The target is an integrase DNA-binding domain-containing protein from an unclassified Magnetospirillum, and the sequence used here may be a single domain of it. The site spans a set of strands, several helices and the loops around them, mixing hydrophobic, polar and charged side chains.

Target sequence: MAKKSAHGEAFLTYFHAKRGVLMSCHEDGVTLYRTPFSNGWKLFARKKADWTIEDWKAAKRRSAEQQPWWAREIRTLPSRATLQRWLEDSMCEATCGADVEHDGYGPGGSPSWLLALHLI

Starting design, a 74-residue minibinder: QKKKKKFDEIEREIFEIYFELSEIFYDALMKKRGGKDDGDDDDDKKRSKKNQVYIRRMRSVIQEFLLLYRKFRQ

Folding the sequences together gives this model.
């Protein structure tokens, strides 16, 4: 789960709602992102040189805390095959797991996965 | 049987195009100036606004196309 080889361990993973991607923040100051269509994690950004690692990590934790409550629950993304099936059907799942219309919301206001991923 | 296989291949190609355009959309949204991380991800709105409009129109066309294919499948 944590990425050890290239960037150290991830100290934070969160879903960035405005961008529709899963973010992984690492002890070496690197932020990676992932989409349902990527082969693994891609580079998003590196910490500015004039920041301490502690201040940078605090900023990243604040970014995660500012996400909508439904995004904080997200740890994995639907597969391409699942997304194709949902696009073929009239219904899909909301991020909470409820069956919803493609542009619908589940109980408590969780968006459909298609809305959350900005695919519609 | 031959017609059904033809439609299945067309559907697969349409989804592949949709997914590739979605990947281009994600790449456009994820680009940062100089690759620096200052913790404020919302500053990119103005810089990418024109690209977002273009990408949204492309996705809207593809979504209408997919809706049409769903009707043909019924």
């Amino acid at each position: 789960m944590a990425k050890k080889s290239a960037h150290g361990e991830a100290f934070l993973t969160y879903f960035h709602a405005k961008r529709g991607v899963l973010m992984s923040c690492h002890e070496d100051g690197v932020t990676l992102y992932r989409t349902p269509f990527s082969n693994g994690w891609k580079l998003f950004a590196r910490k500015k040189a004039d920041w301490t690692i502690e201040d940078w990590k605090a900023a990243k934790r604040r970014s995660a805390e500012q996400q909508p409550w439904w995004a904080r629950e997200i740890r994995t993304l639907p597969s391409r095959a699942t997304l194709q099936r949902w696009l073929e059907d009239s219904m899909c799942e909301a991020t909470c797991g409820a069956d919803v219309e493609h542009d619908g919301y589940g109980p408590g206001g969780s968006p459909s996965w298609l809305l959350a991923l900005h695919l519609i | 049987q031959k017609k059904k296989k033809k439609f299945d291949e067309i559907e697969r190609e349409i989804f592949e195009i949709y997914f590739e355009l979605s990947e281009i959309f994600y790449d456009a949204l994820m680009k940062k100036r100089g690759g620096k991380d200052d913790g404020d991800d919302d500053d990119d709105k103005k810089r990418s606004k024109k690209n977002q409009v273009y990408i949204r129109r492309m996705r809207s066309v593809i979504q209408e196309f997919l809706l049409l294919y769903r009707k043909f499948r019924q």

All structures and outcomes below are computed, with each verdict drawn from a predicted interface and none from an experiment. Each mutant is made from, and compared with, the working design, meaning the best sequence so far.

## Mutant 1: S48E

S48E is predicted to be neutral. It adds a negative charge to the binder's loop, but neither the starting design nor the mutant can be placed reliably on the target, so there are no contacts to compare. The starting sequence remains the working design.

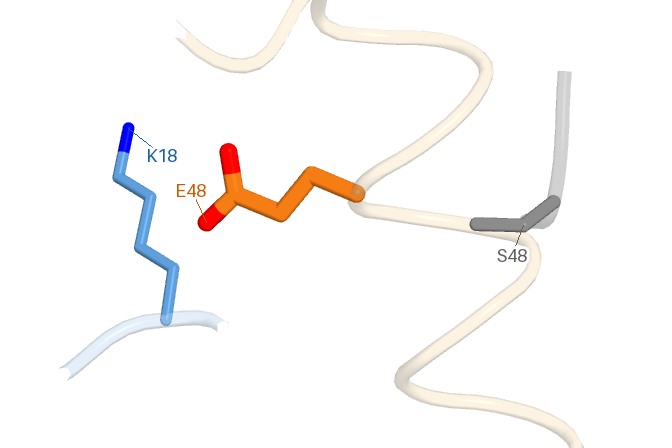
S48E near target Lys18, with the old binder laid onto the new pose, the old side chain in gray, the new one in orange and the target's residues in blue. The close-ups each come from a single predicted structure, whose polar contacts are dashed; the discussion ignores those that don't recur across predictions.

## Mutant 2: Y26R

Y26R, in the binder's first helix, is also predicted to be neutral. The arginine hydrogen-bonds to the backbone of target Arg19 and Leu117 and rests against Val21 and Thr35. Plausible as these contacts look, they bring no advantage over the poorly placed starting design, and Tyr26 stays.

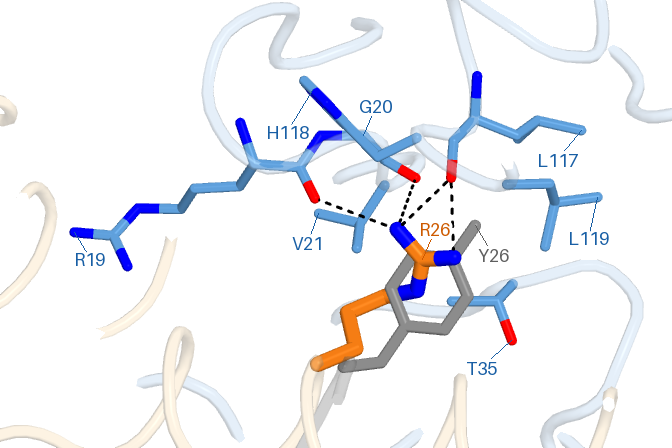
Y26R with target Arg19, Val21, Thr35 and Leu117.

## Mutant 3: D41Y

The loop substitution D41Y makes little predicted difference. The tyrosine lies against target Thr31, Phe44 and Lys60, with hydrogen bonds to Thr31 and Lys60 and, through its backbone, to His16. Without a reliable starting pose, there is no telling what is lost with the aspartate. Asp41 is retained.

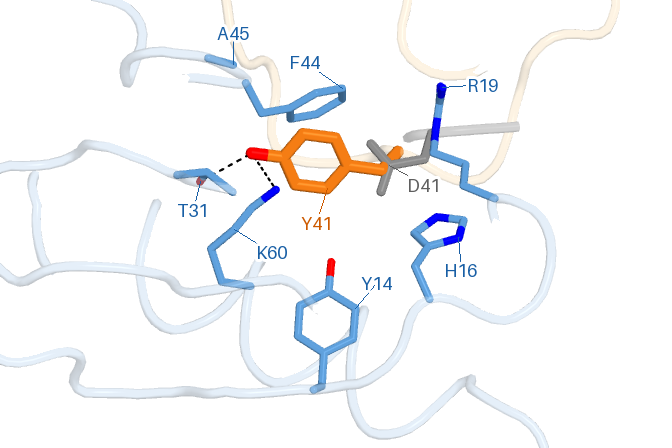
D41Y with target His16, Thr31, Phe44 and Lys60.

## Mutant 4: E11F

E11F is predicted to be beneficial. An aromatic ring replaces a charge on the first helix, yet it makes no consistent contact with the target, so direct contacts do not explain the gain. This mutant becomes the working design.

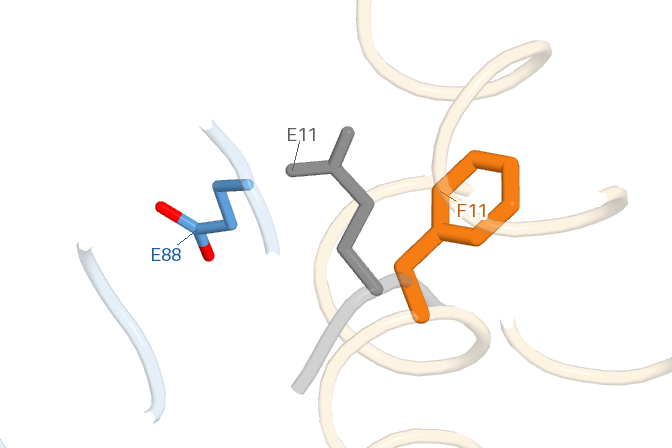
E11F with target Glu88.

## Mutant 5: F15I and Q63Y

Together, F15I and Q63Y are predicted to be beneficial. On the first helix, Ile15 keeps the phenylalanine's packing against target Gln84 and Leu87 but gives up Glu88. On the second, Gln63 meets only target Ile120, whereas Tyr63 also reaches Leu87 and His102, hydrogen-bonding to the histidine. Elsewhere, binder Glu23 gains contacts with target Thr35 and Ser38, and binder Leu29 stops packing against target Arg19.

A ring tipped with a hydroxyl may suit this partly hydrophobic, partly polar patch, although neither substitution can be credited alone. Both are carried forward.

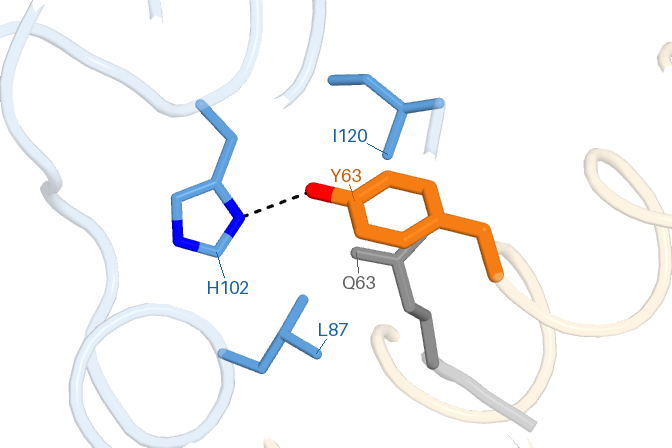
Q63Y with target Leu87, His102 and Ile120.

## Mutant 6: E16Y and D44L

The pairing of E16Y with D44L is predicted to be neutral. Binder position 16 only grazes target Arg80 with either side chain. Leu44 meets target Arg19, where the aspartate has no lasting partner, and binder Tyr18 gains packing against target Leu119. The added packing yields no net gain, and neither substitution is kept.

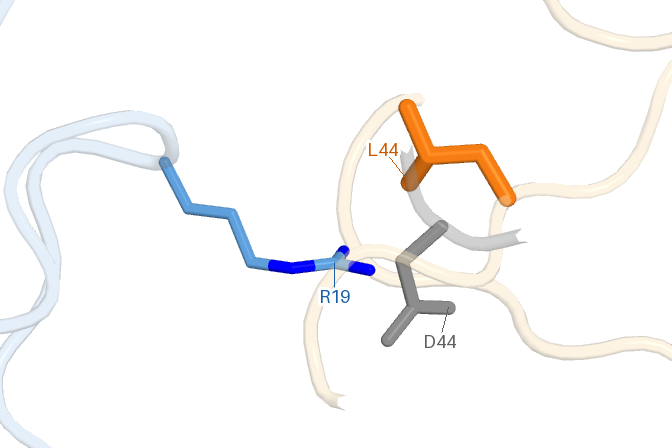
D44L with target Arg19, the old binder laid onto the new pose.

## Mutant 7: E23L

E23L is predicted to be strongly deleterious. Binder Glu23 hydrogen-bonds to target Thr35, forms a salt bridge with Lys42 and lies against Phe37 and Ser38. Leucine can make neither polar interaction, and the binder adopts a different pose, with Leu23 against target Arg19, Val21 and Tyr33. A polar side chain here probably helps position the first helix. The substitution is discarded.

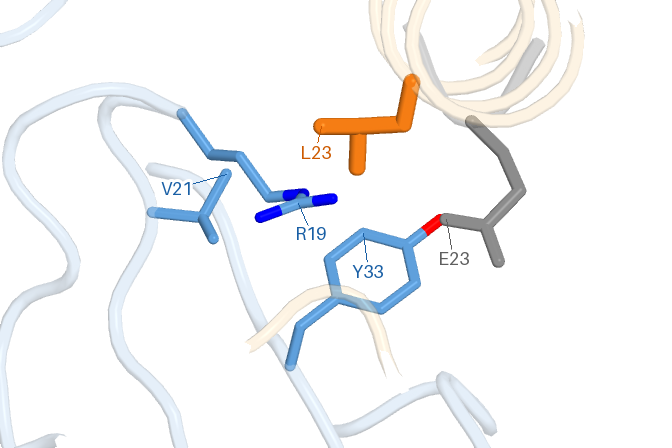
E23L with target Arg19, Val21 and Tyr33, the old binder laid onto the new pose.

## Mutant 8: I62F

For I62F, the predicted effect is beneficial. Ile62 makes no steady contact from the second helix, but the longer phenylalanine reaches target Leu87, plausibly covering more of that hydrophobic side chain. The surroundings adjust: binder Tyr18 shifts its packing from target Leu87 to Leu119, and binder Arg59 gains target Ile120. Binder Tyr63 gains target Asp103 while losing Leu87 and its hydrogen bond to His102. Phe62 joins the working design.

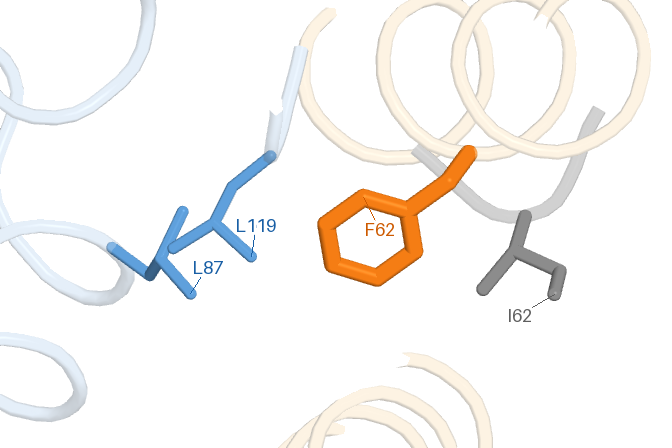
I62F with target Leu87 and Leu119.

## Mutant 9: K32R and F62Q

K32R combined with F62Q is predicted to be deleterious. Binder Lys32 lies against target Phe44 and Ala45, whereas arginine only brushes Leu43. Gln62 loses the ring's contact with target Leu87, and binder Asp37 loses a backbone hydrogen bond to target Lys48. The previous mutant makes the missing ring a likely contributor, but the two effects cannot be separated. Both substitutions are dropped.

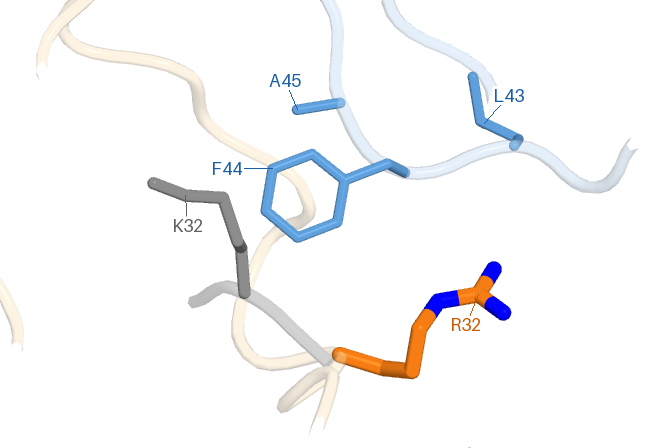
K32R with target Leu43, Phe44 and Ala45.

## Mutant 10: D37W and D42Q

The loop substitutions D37W and D42Q are jointly predicted to be deleterious. Binder Asp37 hydrogen-bonds to target Thr31 and Trp56, forms a salt bridge with Lys60, and pairs its backbone with Arg46 and Lys48. Tryptophan merely leans on those last two residues. Gln42 loses the aspartate's hydrogen bond to target His16.

Binder Asp38 takes over some of Asp37's contacts, but binder Gly35 loses its backbone bond to target Arg46. Disruption of this polar network probably explains the result, whichever substitution matters more. Both aspartates stay.

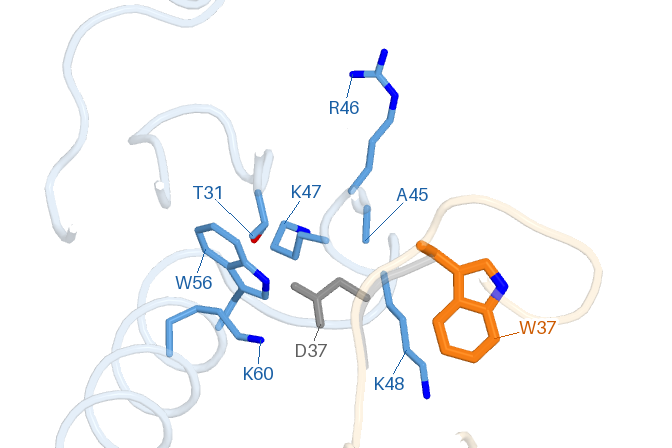
D37W with target Thr31, Arg46, Lys48, Trp56 and Lys60.

## Mutant 11: R70K

R70K is predicted to be neutral. Binder Arg70 hydrogen-bonds to target His102 and the backbone of Leu87 and Asp89, and touches Ser90. Lysine keeps only the bond to Asp89, suggesting that the other contacts are dispensable. The working design is unchanged.

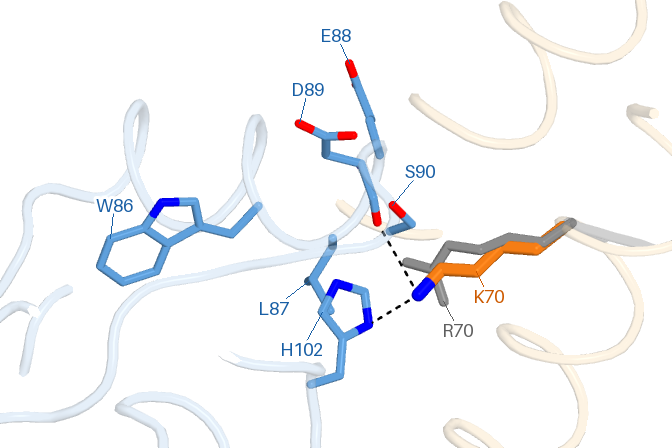
R70K with target Leu87, Asp89, Ser90 and His102.

## Mutant 12: E16D

Shortening an acidic side chain with E16D has a neutral predicted effect. Glu16 skims target Arg80 and Gln84, while Asp16 forms a salt bridge with Arg80. The bridge may be worth little at the interface's edge, or be offset as binder Tyr63 loses its packing against target His102. Glu16 is retained.

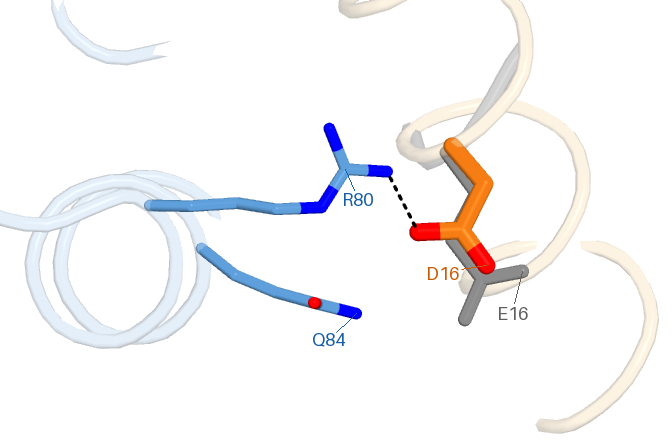
E16D with target Arg80 and Gln84.

## Mutant 13: K36N

Little change is predicted for K36N. Binder Lys36 has only glancing contact with target Ala45, Arg46 and Lys48, while asparagine settles against Lys48. Binder Asp41 gains packing against target His16, and binder Arg59 loses it against target Ile120. These exchanges appear to balance, and the mutant is set aside.

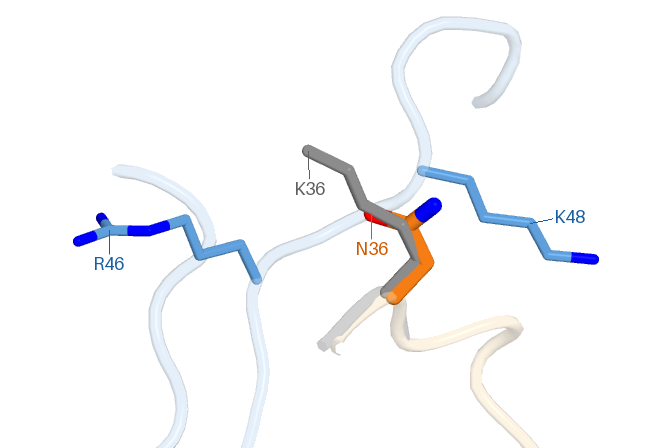
K36N with target Arg46 and Lys48.

## Mutant 14: F19W

F19W is predicted to be severely deleterious. Binder Phe19 sits among target Phe37, Arg80, Leu83, Gln84 and Leu87. Tryptophan keeps most of this packing, reaches Leu119 and hydrogen-bonds to Gln84, so the contacts alone do not explain the loss. The larger indole may fit poorly in a pocket that accommodates a phenyl ring. Phe19 stays.

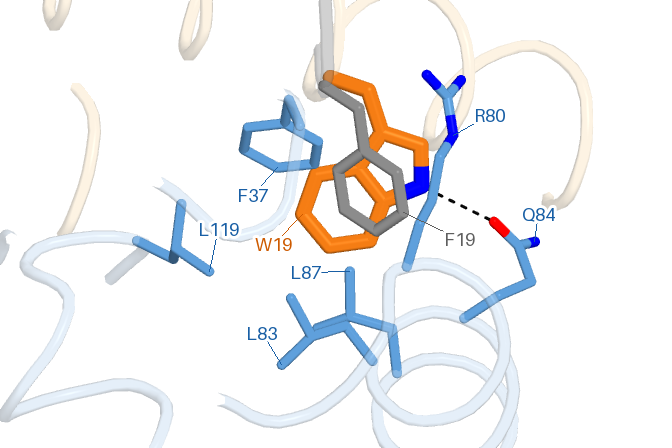
F19W with target Phe37, Arg80, Leu83, Gln84, Leu87 and Leu119.

## Mutant 15: Y18H

The prediction for Y18H is neutral. Histidine preserves the tyrosine's hydrogen bond to the backbone of target Leu119 but not its packing there. Other contacts come and go, with binder Phe11 gaining target Leu87 and binder Ser22 losing target Phe37. Either hydrogen-bonding ring seems adequate, and the working design keeps Tyr18.

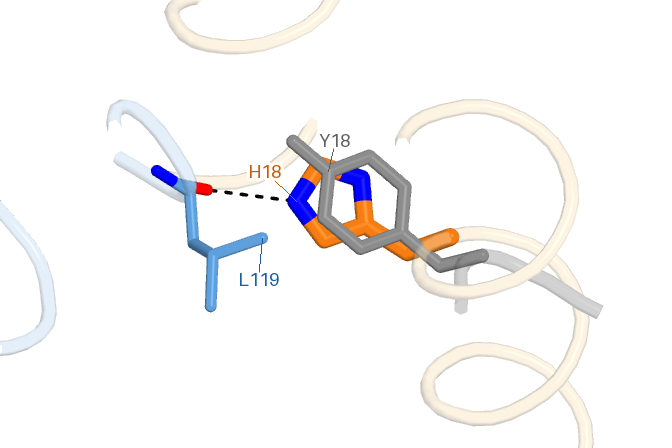
Y18H with target Leu119.

## Mutant 16: R59E

The charge reversal R59E is predicted to be deleterious. Binder Arg59 hydrogen-bonds to the backbone of target His118 and lies along His118, Leu119 and Ile120. Glutamate hardly reaches them, and binder Phe62 and Tyr63 lose packing against target Leu87 and Asp103, respectively. A shorter side chain that cannot donate a hydrogen bond probably anchors the second helix less well. Arg59 is retained.

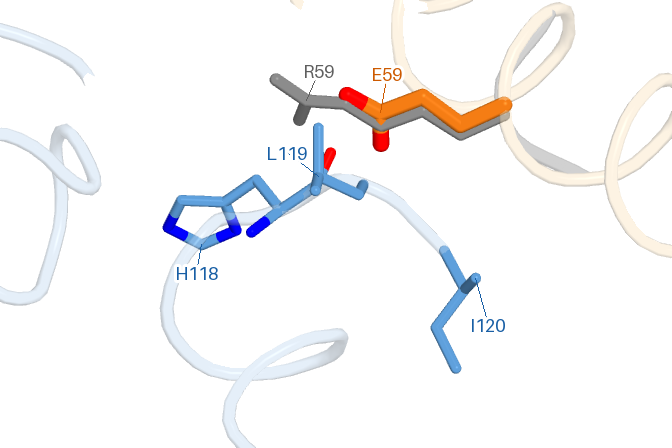
R59E with target His118, Leu119 and Ile120.

## Mutant 17: E23Q and R70H

In combination, E23Q and R70H are predicted to be beneficial. Gln23 keeps the glutamate's hydrogen bond to target Thr35 and its packing against Phe37 and Ser38, trading the Lys42 salt bridge for a hydrogen bond to the Ser38 backbone. His70 keeps the arginine's bonds to the backbone of target Leu87 and Asp89, and leaves Ser90 and His102 to rest against Glu88 and Asp89. Binder Phe11 and Leu66 gain packing against target Leu87 and His102, respectively, while binder Tyr63 loses His102.

Neither substitution is tested alone, but comparison with E23L suggests that hydrogen bonding matters more than charge at position 23. Both are carried forward.

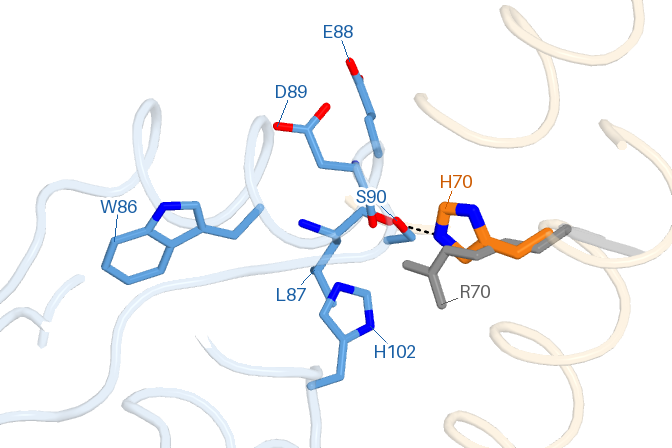
R70H with target Leu87, Glu88, Asp89, Ser90 and His102.

## What the target asks of a binder

The best design is mutant 17, which carries E11F, F15I, E23Q, I62F, Q63Y and R70H. It is predicted to be far better than the start, with a confidently modelled interface.

Final design: QKKKKKFDEIFREIIEIYFELSQIFYDALMKKRGGKDDGDDDDDKKRSKKNQVYIRRMRSVFYEFLLLYHKFRQ

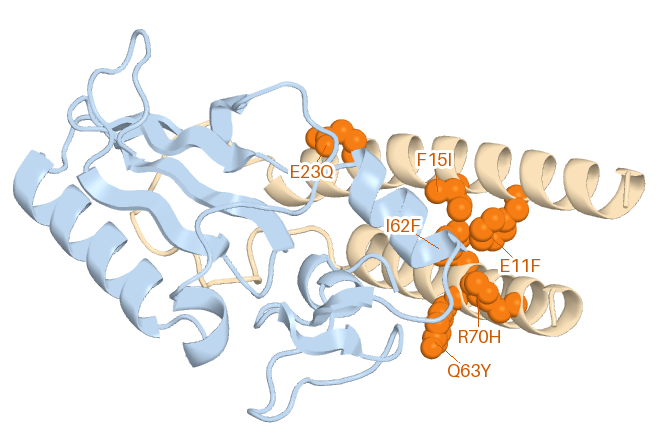
The final complex, with the target in pale blue, the binder in pale orange and side chains that differ from the start as orange spheres.

The predictions favor hydrophobic cover around target Leu87, supplied by binder Phe11, Ile15, Phe19, Phe62 and Leu66. Binder Tyr26 and Met30 extend the packing onto the target's strands around Val21.

Around this packing, they favor side chains that form hydrogen bonds: glutamine or glutamate at binder position 23 for target Thr35, tyrosine or histidine at 18 for the backbone of target Leu119, and arginine at 59 for that of target His118. Binder Tyr63 spans target Asp103 and Ile120, while position 70 accepts several donors to the backbone of target Asp89. In the binder's loop, aspartates at 37 and 42 are favored as a pair, facing target Lys60 and His16.

The predictions argue most strongly against enlarging binder Phe19 to tryptophan or placing leucine at 23. They also disfavor glutamate at 59, the K32R and F62Q pair, and the joint replacement of Asp37 and Asp42 with tryptophan and glutamine.